# Changes to a nanobody designed against a bacterial TfoX/Sxy family protein

The target was a bacterial TfoX/Sxy family protein: MAQAPDSDFIAHLLEMLEPLGGVSAKRMFGGHGFFRDGLMFGLVADGVFYLKVDQENAADFEEKGLPPFSYEKKDGKVFAMSYRQCPEEALESPLVMKRWAAAAFEAAMRAKQKSPKKPSRTPRNSKP

Starting nanobody, numbered sequentially: QVQLVESGGGLVQAGDSLTLSCAASGRTSRIAEVGWFRQHPGKEREFVASIPVFEDSTYYADSVKGRFTISRDDVKNMVYLQMNSLKPEDTAVYYCAAKRLRRGGEGANEYAYWGQGTQVTVSS

Predicted complex (target, then binder):
Amino acid sequence: MAQAPDSDFIAHLLEMLEPLGGVSAKRMFGGHGFFRDGLMFGLVADGVFYLKVDQENAADFEEKGLPPFSYEKKDGKVFAMSYRQCPEEALESPLVMKRWAAAAFEAAMRAKQKSPKKPSRTPRNSKP
Amino acid sequence: QVQLVESGGGLVQAGDSLTLSCAASGRTSRIAEVGWFRQHPGKEREFVASIPVFEDSTYYADSVKGRFTISRDDVKNMVYLQMNSLKPEDTAVYYCAAKRLRRGGEGANEYAYWGQGTQVTVSS
């Protein structure tokens, strides 16, 4: 049962995210999702904080070489989630974090507006 | 280190429902996706369903689509497979498996953690 003490890291992230306002963290299996206004804009998995990315904010991450949160799907294609590792300077500065997290939240808002199903995937209708 | 333990298998009749459970423990922060696989007698394991941890999507093999539902409980670190309208061809050992996340842009490429399996037998 007992997990490693991610709680110190989660608390630190919430402190760095205070200038964005309205941020909460929720457990998601062994990790955490970071939400504002009901939209997930960040996540922690295996001790790493990741931020939501789309075409509009991706260049900033690519310039710094920040790796994606990704894994291979069962059809052999690599699926990179729309998240990339948060830059180290944001982890230590609330003002820097605000800039990066605000851009991530804007990406989350754009994704909600465009929520089309990804093509070519096995259909699903997972209803409990 | 991650441990996966399945439960809920058993003997049922065709048309019945059954729910399998998978309990994850240990370093569950490394898990990026959980899936169910099954192995029919004399055959290789085949994919049944999966649920990524940080997405609202689920994935199913064509043979179970519409009958099976995968879900998770994020607080208890549990993944469930609800199996409805069971058929004799669903008879198999069912395995819970998990993909590991790797840092540095390297994604989880395979299901790295496996449970011991639970038998589901559907009689005519």

All structures and binding outcomes here were predicted, and none was tested experimentally.

## Round 1: L to V at position 101

Due to the change of L to V at position 101, in CDR3, the predicted interaction was reinforced. Leucine had rested against target A45 and F69, whereas valine touched only F69. The contacts did not explain the gain, though the shorter, branched side chain may have suited the loop better. This variant became the incumbent, the design on which further changes were made.

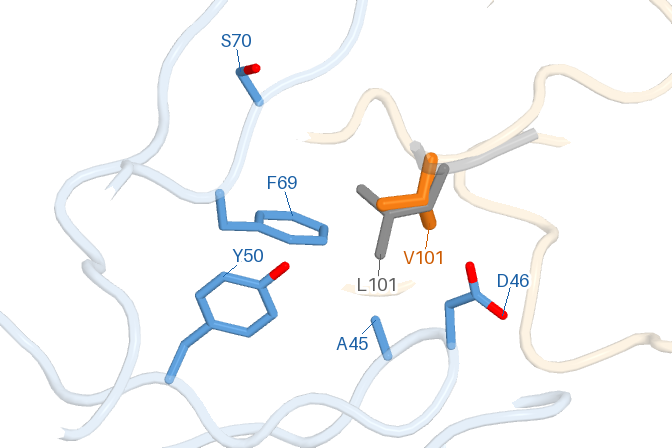
L to V at position 101, with the old side chain gray, the new one orange and target A45, D46, Y50, F69 and S70 blue. These views use one predicted model apiece and draw its polar contacts as dashes; the discussion ignores those that don't recur across predictions.

## Round 2: S to T at position 29

The predicted affinity conferred by S to T at position 29, in CDR1, roughly equalled the incumbent's. Both residues made a backbone-to-backbone hydrogen bond with target D46. The pose shifted, and binder R102 lost its backbone bond to target S70 while binder F54 reached target G31. The change was not kept.

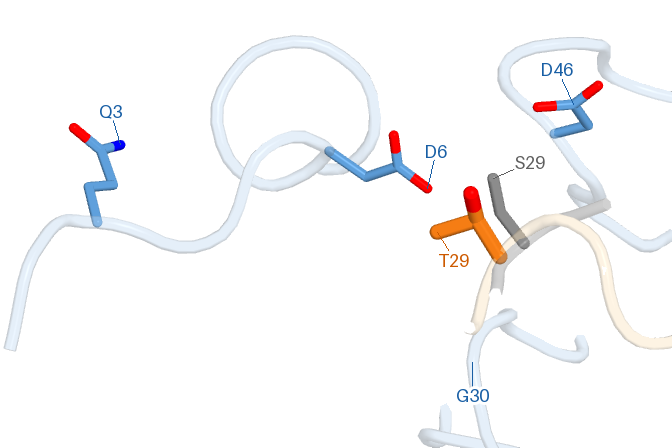
S to T at position 29, with target Q3, D6, G30 and D46.

## Round 3: A to R at position 108

The variant with A to R at position 108, in CDR3, paralleled the incumbent in modelled binding. Alanine had made no consistent contact, and arginine only grazed target E72, apparently too little for their opposite charges to matter. The incumbent stayed.

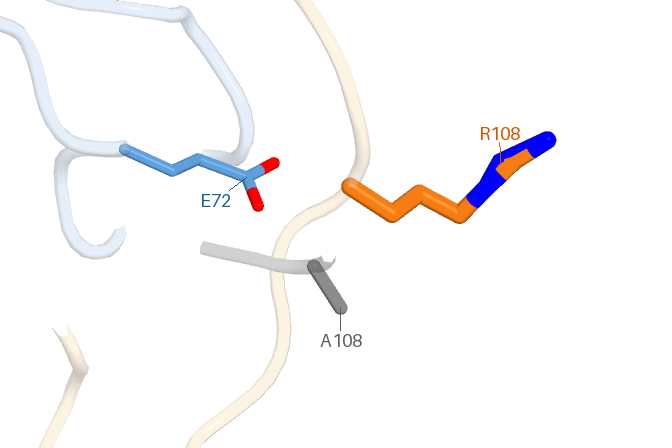
A to R at position 108 near target E72, with the old binder laid onto the new pose.

## Round 4: R to L at position 102 and N to G at position 109

With R to L at position 102 and N to G at position 109, both in CDR3, predicted affinity was retained. Leucine preserved arginine's backbone bond to target S70 and contact with V78, and added packing against target S70 and Y71. Glycine formed a backbone hydrogen bond to target E72, which asparagine had only brushed. These additions brought no net benefit, and neither change was kept.

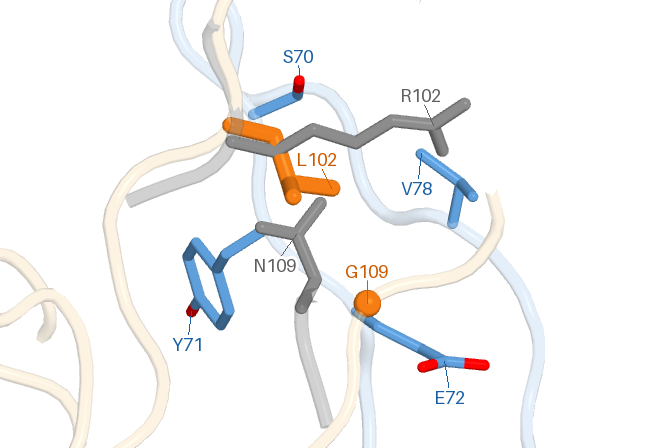
R to L at position 102 and N to G at position 109, with target S70, Y71, E72 and V78.

## Round 5: G to P at position 107 and A to R at position 108

Due to G to P at position 107 and A to R at position 108, the computed interaction was strengthened. Neither glycine nor proline held a lasting target contact, but arginine now lay against target E72, and binder E33 gained a salt bridge to target K73. Since arginine alone had been neutral in round 3, the gain seemed to require proline, which may have stiffened CDR3 in a useful shape. Proline was not tested alone. Both changes entered the incumbent, joining V101.

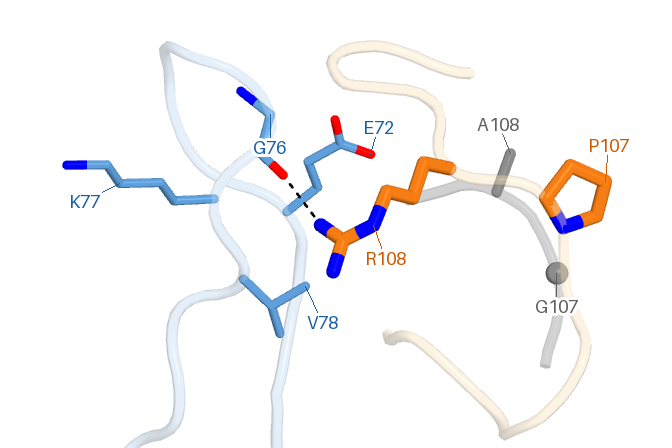
G to P at position 107 and A to R at position 108, with target E72, G76, K77 and V78.

## Round 6: S to Q at position 29 and V to F at position 53

The predicted affinity conferred by S to Q at position 29 and V to F at position 53 trailed far behind the incumbent's. Serine had bonded through its backbone to target D46, and valine, in CDR2, had nestled against target M28 and F29. The variant could not be placed reliably and was discarded. Crowding by the larger ring was plausible, but neither change was isolated.

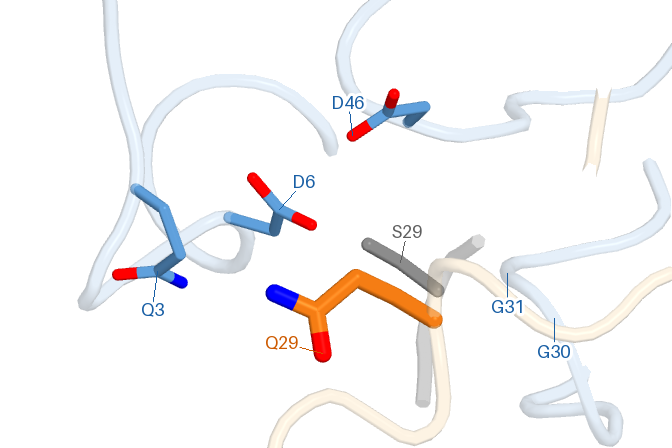
S to Q at position 29, with target Q3, D6, G30, G31 and D46.

## Round 7: E to A at position 55 and R to L at position 102

The variant with E to A at position 55 and R to L at position 102 about matched the incumbent in predicted binding. Alanine, in CDR2, gave up glutamate's hydrogen bond to target Y71 and its packing against target F79 and M81. Leucine added packing against target S70 and E72. Either the glutamate was dispensable or gains elsewhere offset its loss. The pair was not adopted.

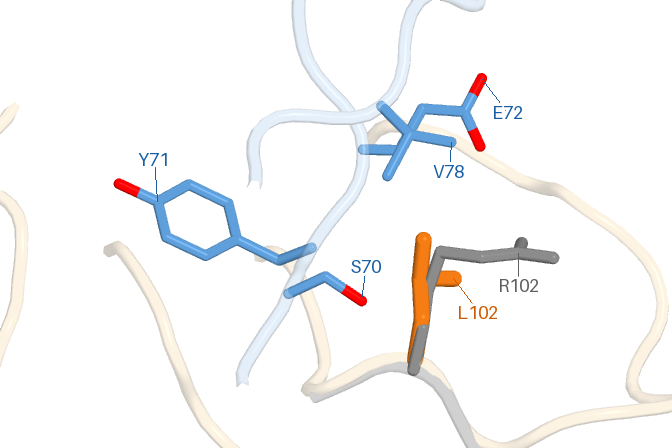
R to L at position 102, with target S70, Y71, E72 and V78.

## Round 8: I to H at position 31 and R to Q at position 108

With I to H at position 31 and R to Q at position 108, predicted affinity was greatly diminished. Histidine, in CDR1, still met target F29, and glutamine still met target E72, but binder E33 lost its salt bridge to target K73. A more polar neighbour for the target's phenyl ring and the loss of positive charge beside its glutamate could each have contributed. Both changes were dropped.

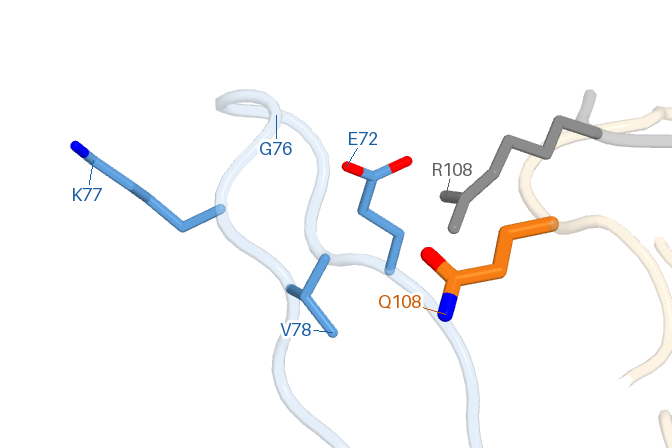
R to Q at position 108, with target E72, G76, K77 and V78.

## Round 9: R to L at position 102 and N to G at position 109

Due to R to L at position 102 and N to G at position 109, now made alongside P107 and R108, the modelled interaction was undermined. Leucine again broadened the packing, and glycine kept the backbone bond to target E72 that asparagine by now also made. However, binder R108 lost its packing against target E72, as did binder K99 against target Y71. The pair had been neutral in round 4, so flexible glycine may have unsettled the altered loop. The incumbent stood.

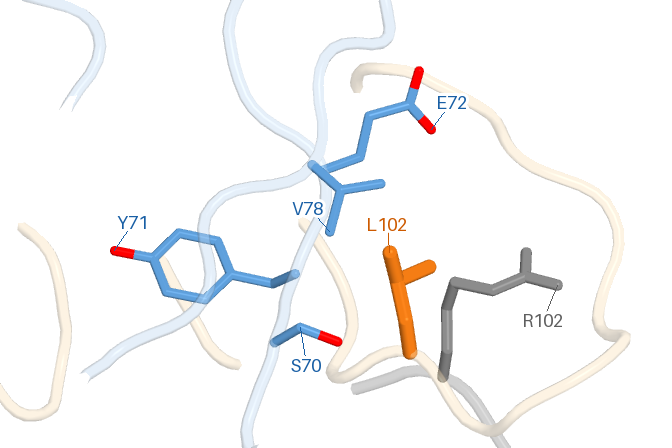
R to L at position 102, beside target S70, Y71, E72 and V78.

## Round 10: R to I at position 30 and A to G at position 32

The expected affinity conferred by R to I at position 30 and A to G at position 32, both in CDR1, fell below the incumbent's. Isoleucine still touched target D46 but could not replace arginine's salt bridge, and glycine lacked alanine's contact with target Y71. The pose also moved. Either loss might have been responsible, and the pair was rejected.

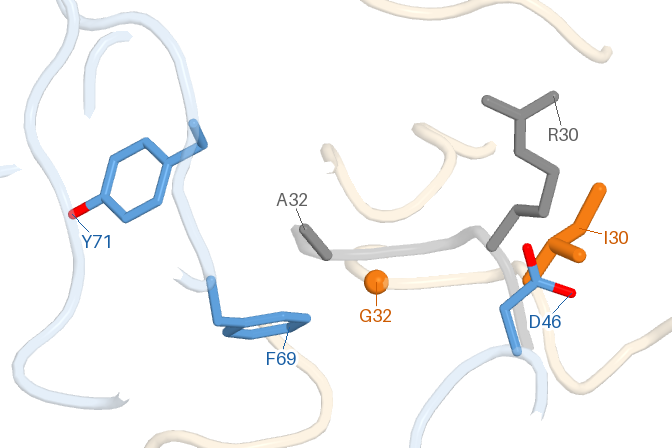
R to I at position 30 and A to G at position 32, with target D46, F69 and Y71.

## Round 11: R to T at position 102

The variant with R to T at position 102 underperformed the incumbent in predicted binding. Threonine kept the backbone bond to target S70 but lost the packing against target Y71 and V78, and the binder shifted. It was probably too short to stand in for arginine's long aliphatic stem, and arginine stayed.

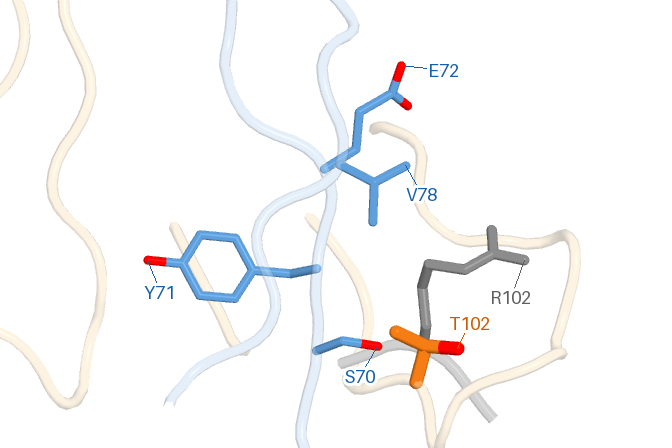
R to T at position 102, with target S70, Y71, E72 and V78.

## Round 12: F to P at position 54

With F to P at position 54, in CDR2, computed affinity fell sharply. Phenylalanine had occupied a hydrophobic patch formed by target M28, L43, A45, F69 and M81, whereas the proline variant yielded no trustworthy binding arrangement. Removing the aromatic ring probably left that patch unfilled, and proline may also have distorted the loop. The change was discarded.

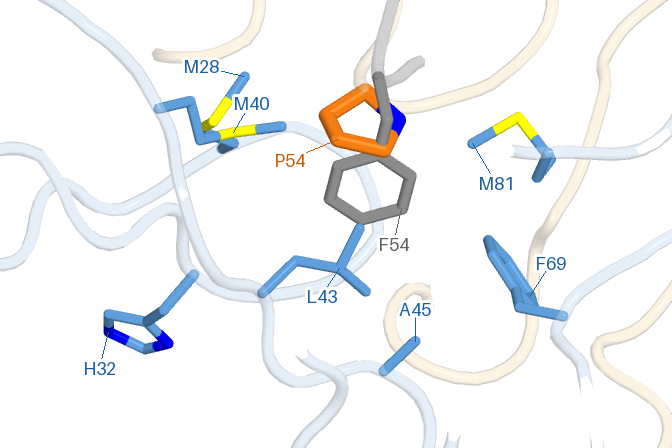
F to P at position 54, with target M28, H32, M40, L43, A45, F69 and M81.

## Round 13: I to T at position 31 and V to H at position 53

Due to I to T at position 31 and V to H at position 53, the predicted interaction was severely weakened. Threonine scarcely reached target F29, against which isoleucine had packed, and histidine kept valine's contact with target F29 but not M28. Both changes put polar groups beside a hydrophobic surface, a likely cost that could not be divided between them. Neither was kept.

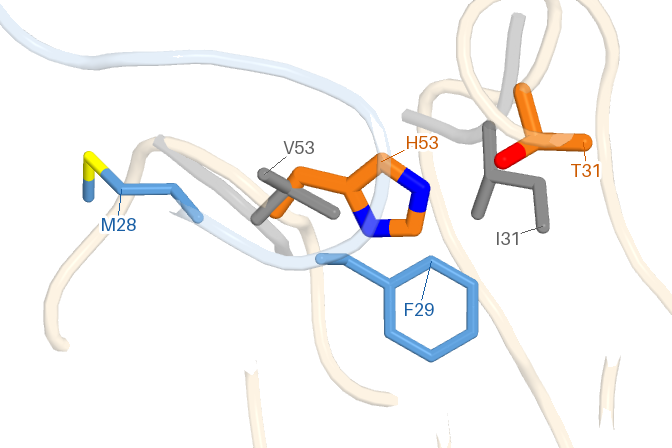
I to T at position 31 and V to H at position 53, with target M28 and F29.

## Round 14: T to D at position 28 and R to H at position 103

The modelled affinity conferred by T to D at position 28 and R to H at position 103 lagged far behind the incumbent's. Threonine, in CDR1, had only skimmed target F29 and G30, but arginine, in CDR3, had held target D46 by a salt bridge and a hydrogen bond to its backbone. No dependable pose emerged, and the variant was dropped. Both changes made the binder less positive, which may have disfavored its approach to that aspartate.

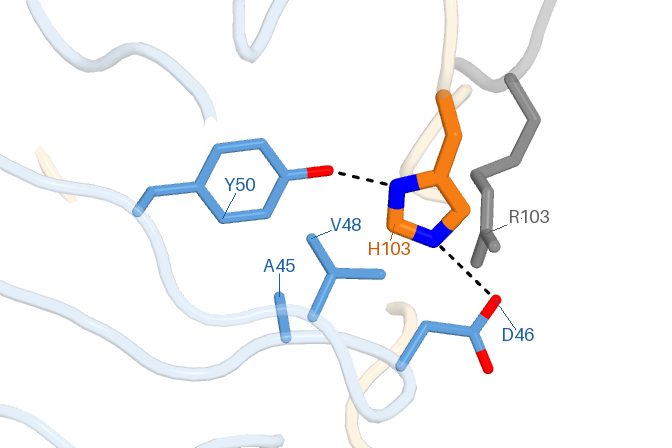
R to H at position 103, with target A45, D46, V48 and Y50.

## Round 15: R to S at position 102

The variant with R to S at position 102 was predicted to bind less well than the incumbent. Serine only brushed target P68 and S70, losing the backbone bond to S70 and the packing against target Y71 and V78. As with threonine, a small polar residue seemed unable to cover this surface, and it was not adopted.

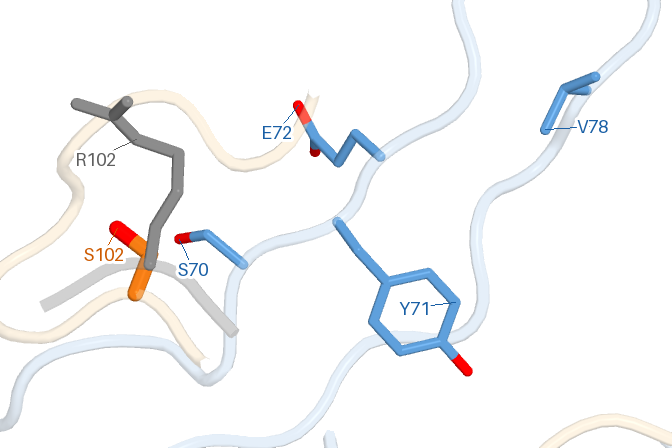
R to S at position 102, with target S70, Y71, E72 and V78.

## Round 16: P to F at position 52

With P to F at position 52, in CDR2, predicted affinity dropped steeply. Proline had lightly touched target Y71 and K73. Phenylalanine packed against target Y71, but binder E33 lost both its own packing there and its salt bridge to target K73. The ring may have displaced a more useful neighbour, or the loop may have needed proline's rigidity. Proline stayed.

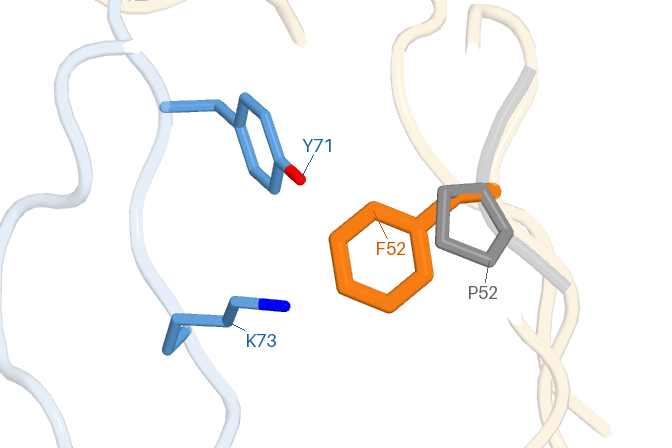
P to F at position 52, with target Y71 and K73.

## Round 17: T to H at position 28 and E to M at position 33

Due to T to H at position 28 and E to M at position 33, both in CDR1, the computed interaction was badly undermined. Histidine lost threonine's faint contacts with target F29 and G30. Methionine still lay against target Y71 but lacked glutamate's hydrogen bond to it and salt bridge to target K73. Those polar losses were a plausible cause, although the changes were not separated. The pair was rejected.

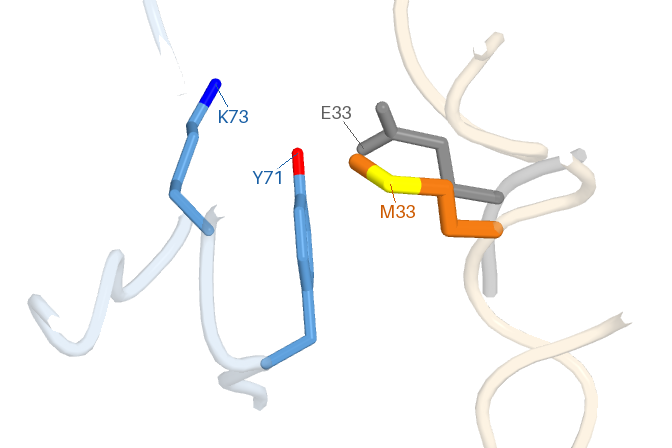
E to M at position 33, with target Y71 and K73.

## The design with L to V at position 101, G to P at position 107 and A to R at position 108

The incumbent from round 5 was the best design overall, with a confidently modelled interface and predicted binding far better than the starting nanobody's.

Final sequence: QVQLVESGGGLVQAGDSLTLSCAASGRTSRIAEVGWFRQHPGKEREFVASIPVFEDSTYYADSVKGRFTISRDDVKNMVYLQMNSLKPEDTAVYYCAAKRVRRGGEPRNEYAYWGQGTQVTVSS

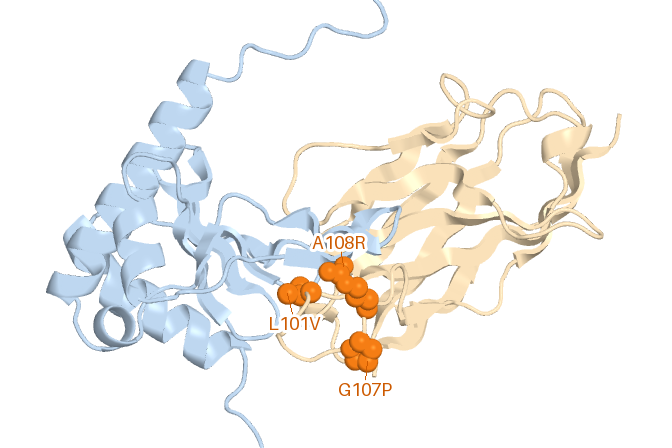
The final complex, with the target pale blue, the binder pale orange and the side chains that differ from the start as orange spheres.

## What the predictions favored

The predictions favored a binder with a hydrophobic core of contacts: aromatic F54 on the patch around target M28, L43 and F69, and aliphatic I31 and V53 against target F29, which binder A24, V34 and V79 also surrounded. Around this core they favored complementary charge, with binder R27, R30 and R103 at target D46, and acidic binder E33 at target Y71 and K73. Much of this evidence came from paired changes or from contacts alone.

In CDR3, the models preferred valine to leucine at position 101, and P107 together with R108 near target E72. At position 102 they favored a side chain long enough to reach target Y71 and V78, as arginine did; leucine also reached them, but no variant carrying it improved on the incumbent.

The predictions argued against proline at binder position 54, phenylalanine at 52 and small polar residues at 102. They also disfavored pairs of changes that brought polar or bulky residues to binder positions 31 and 53, or that removed the charge at 30, 33, 103 or 108. An added contact did not by itself improve predicted binding, particularly when neighbouring residues lost theirs.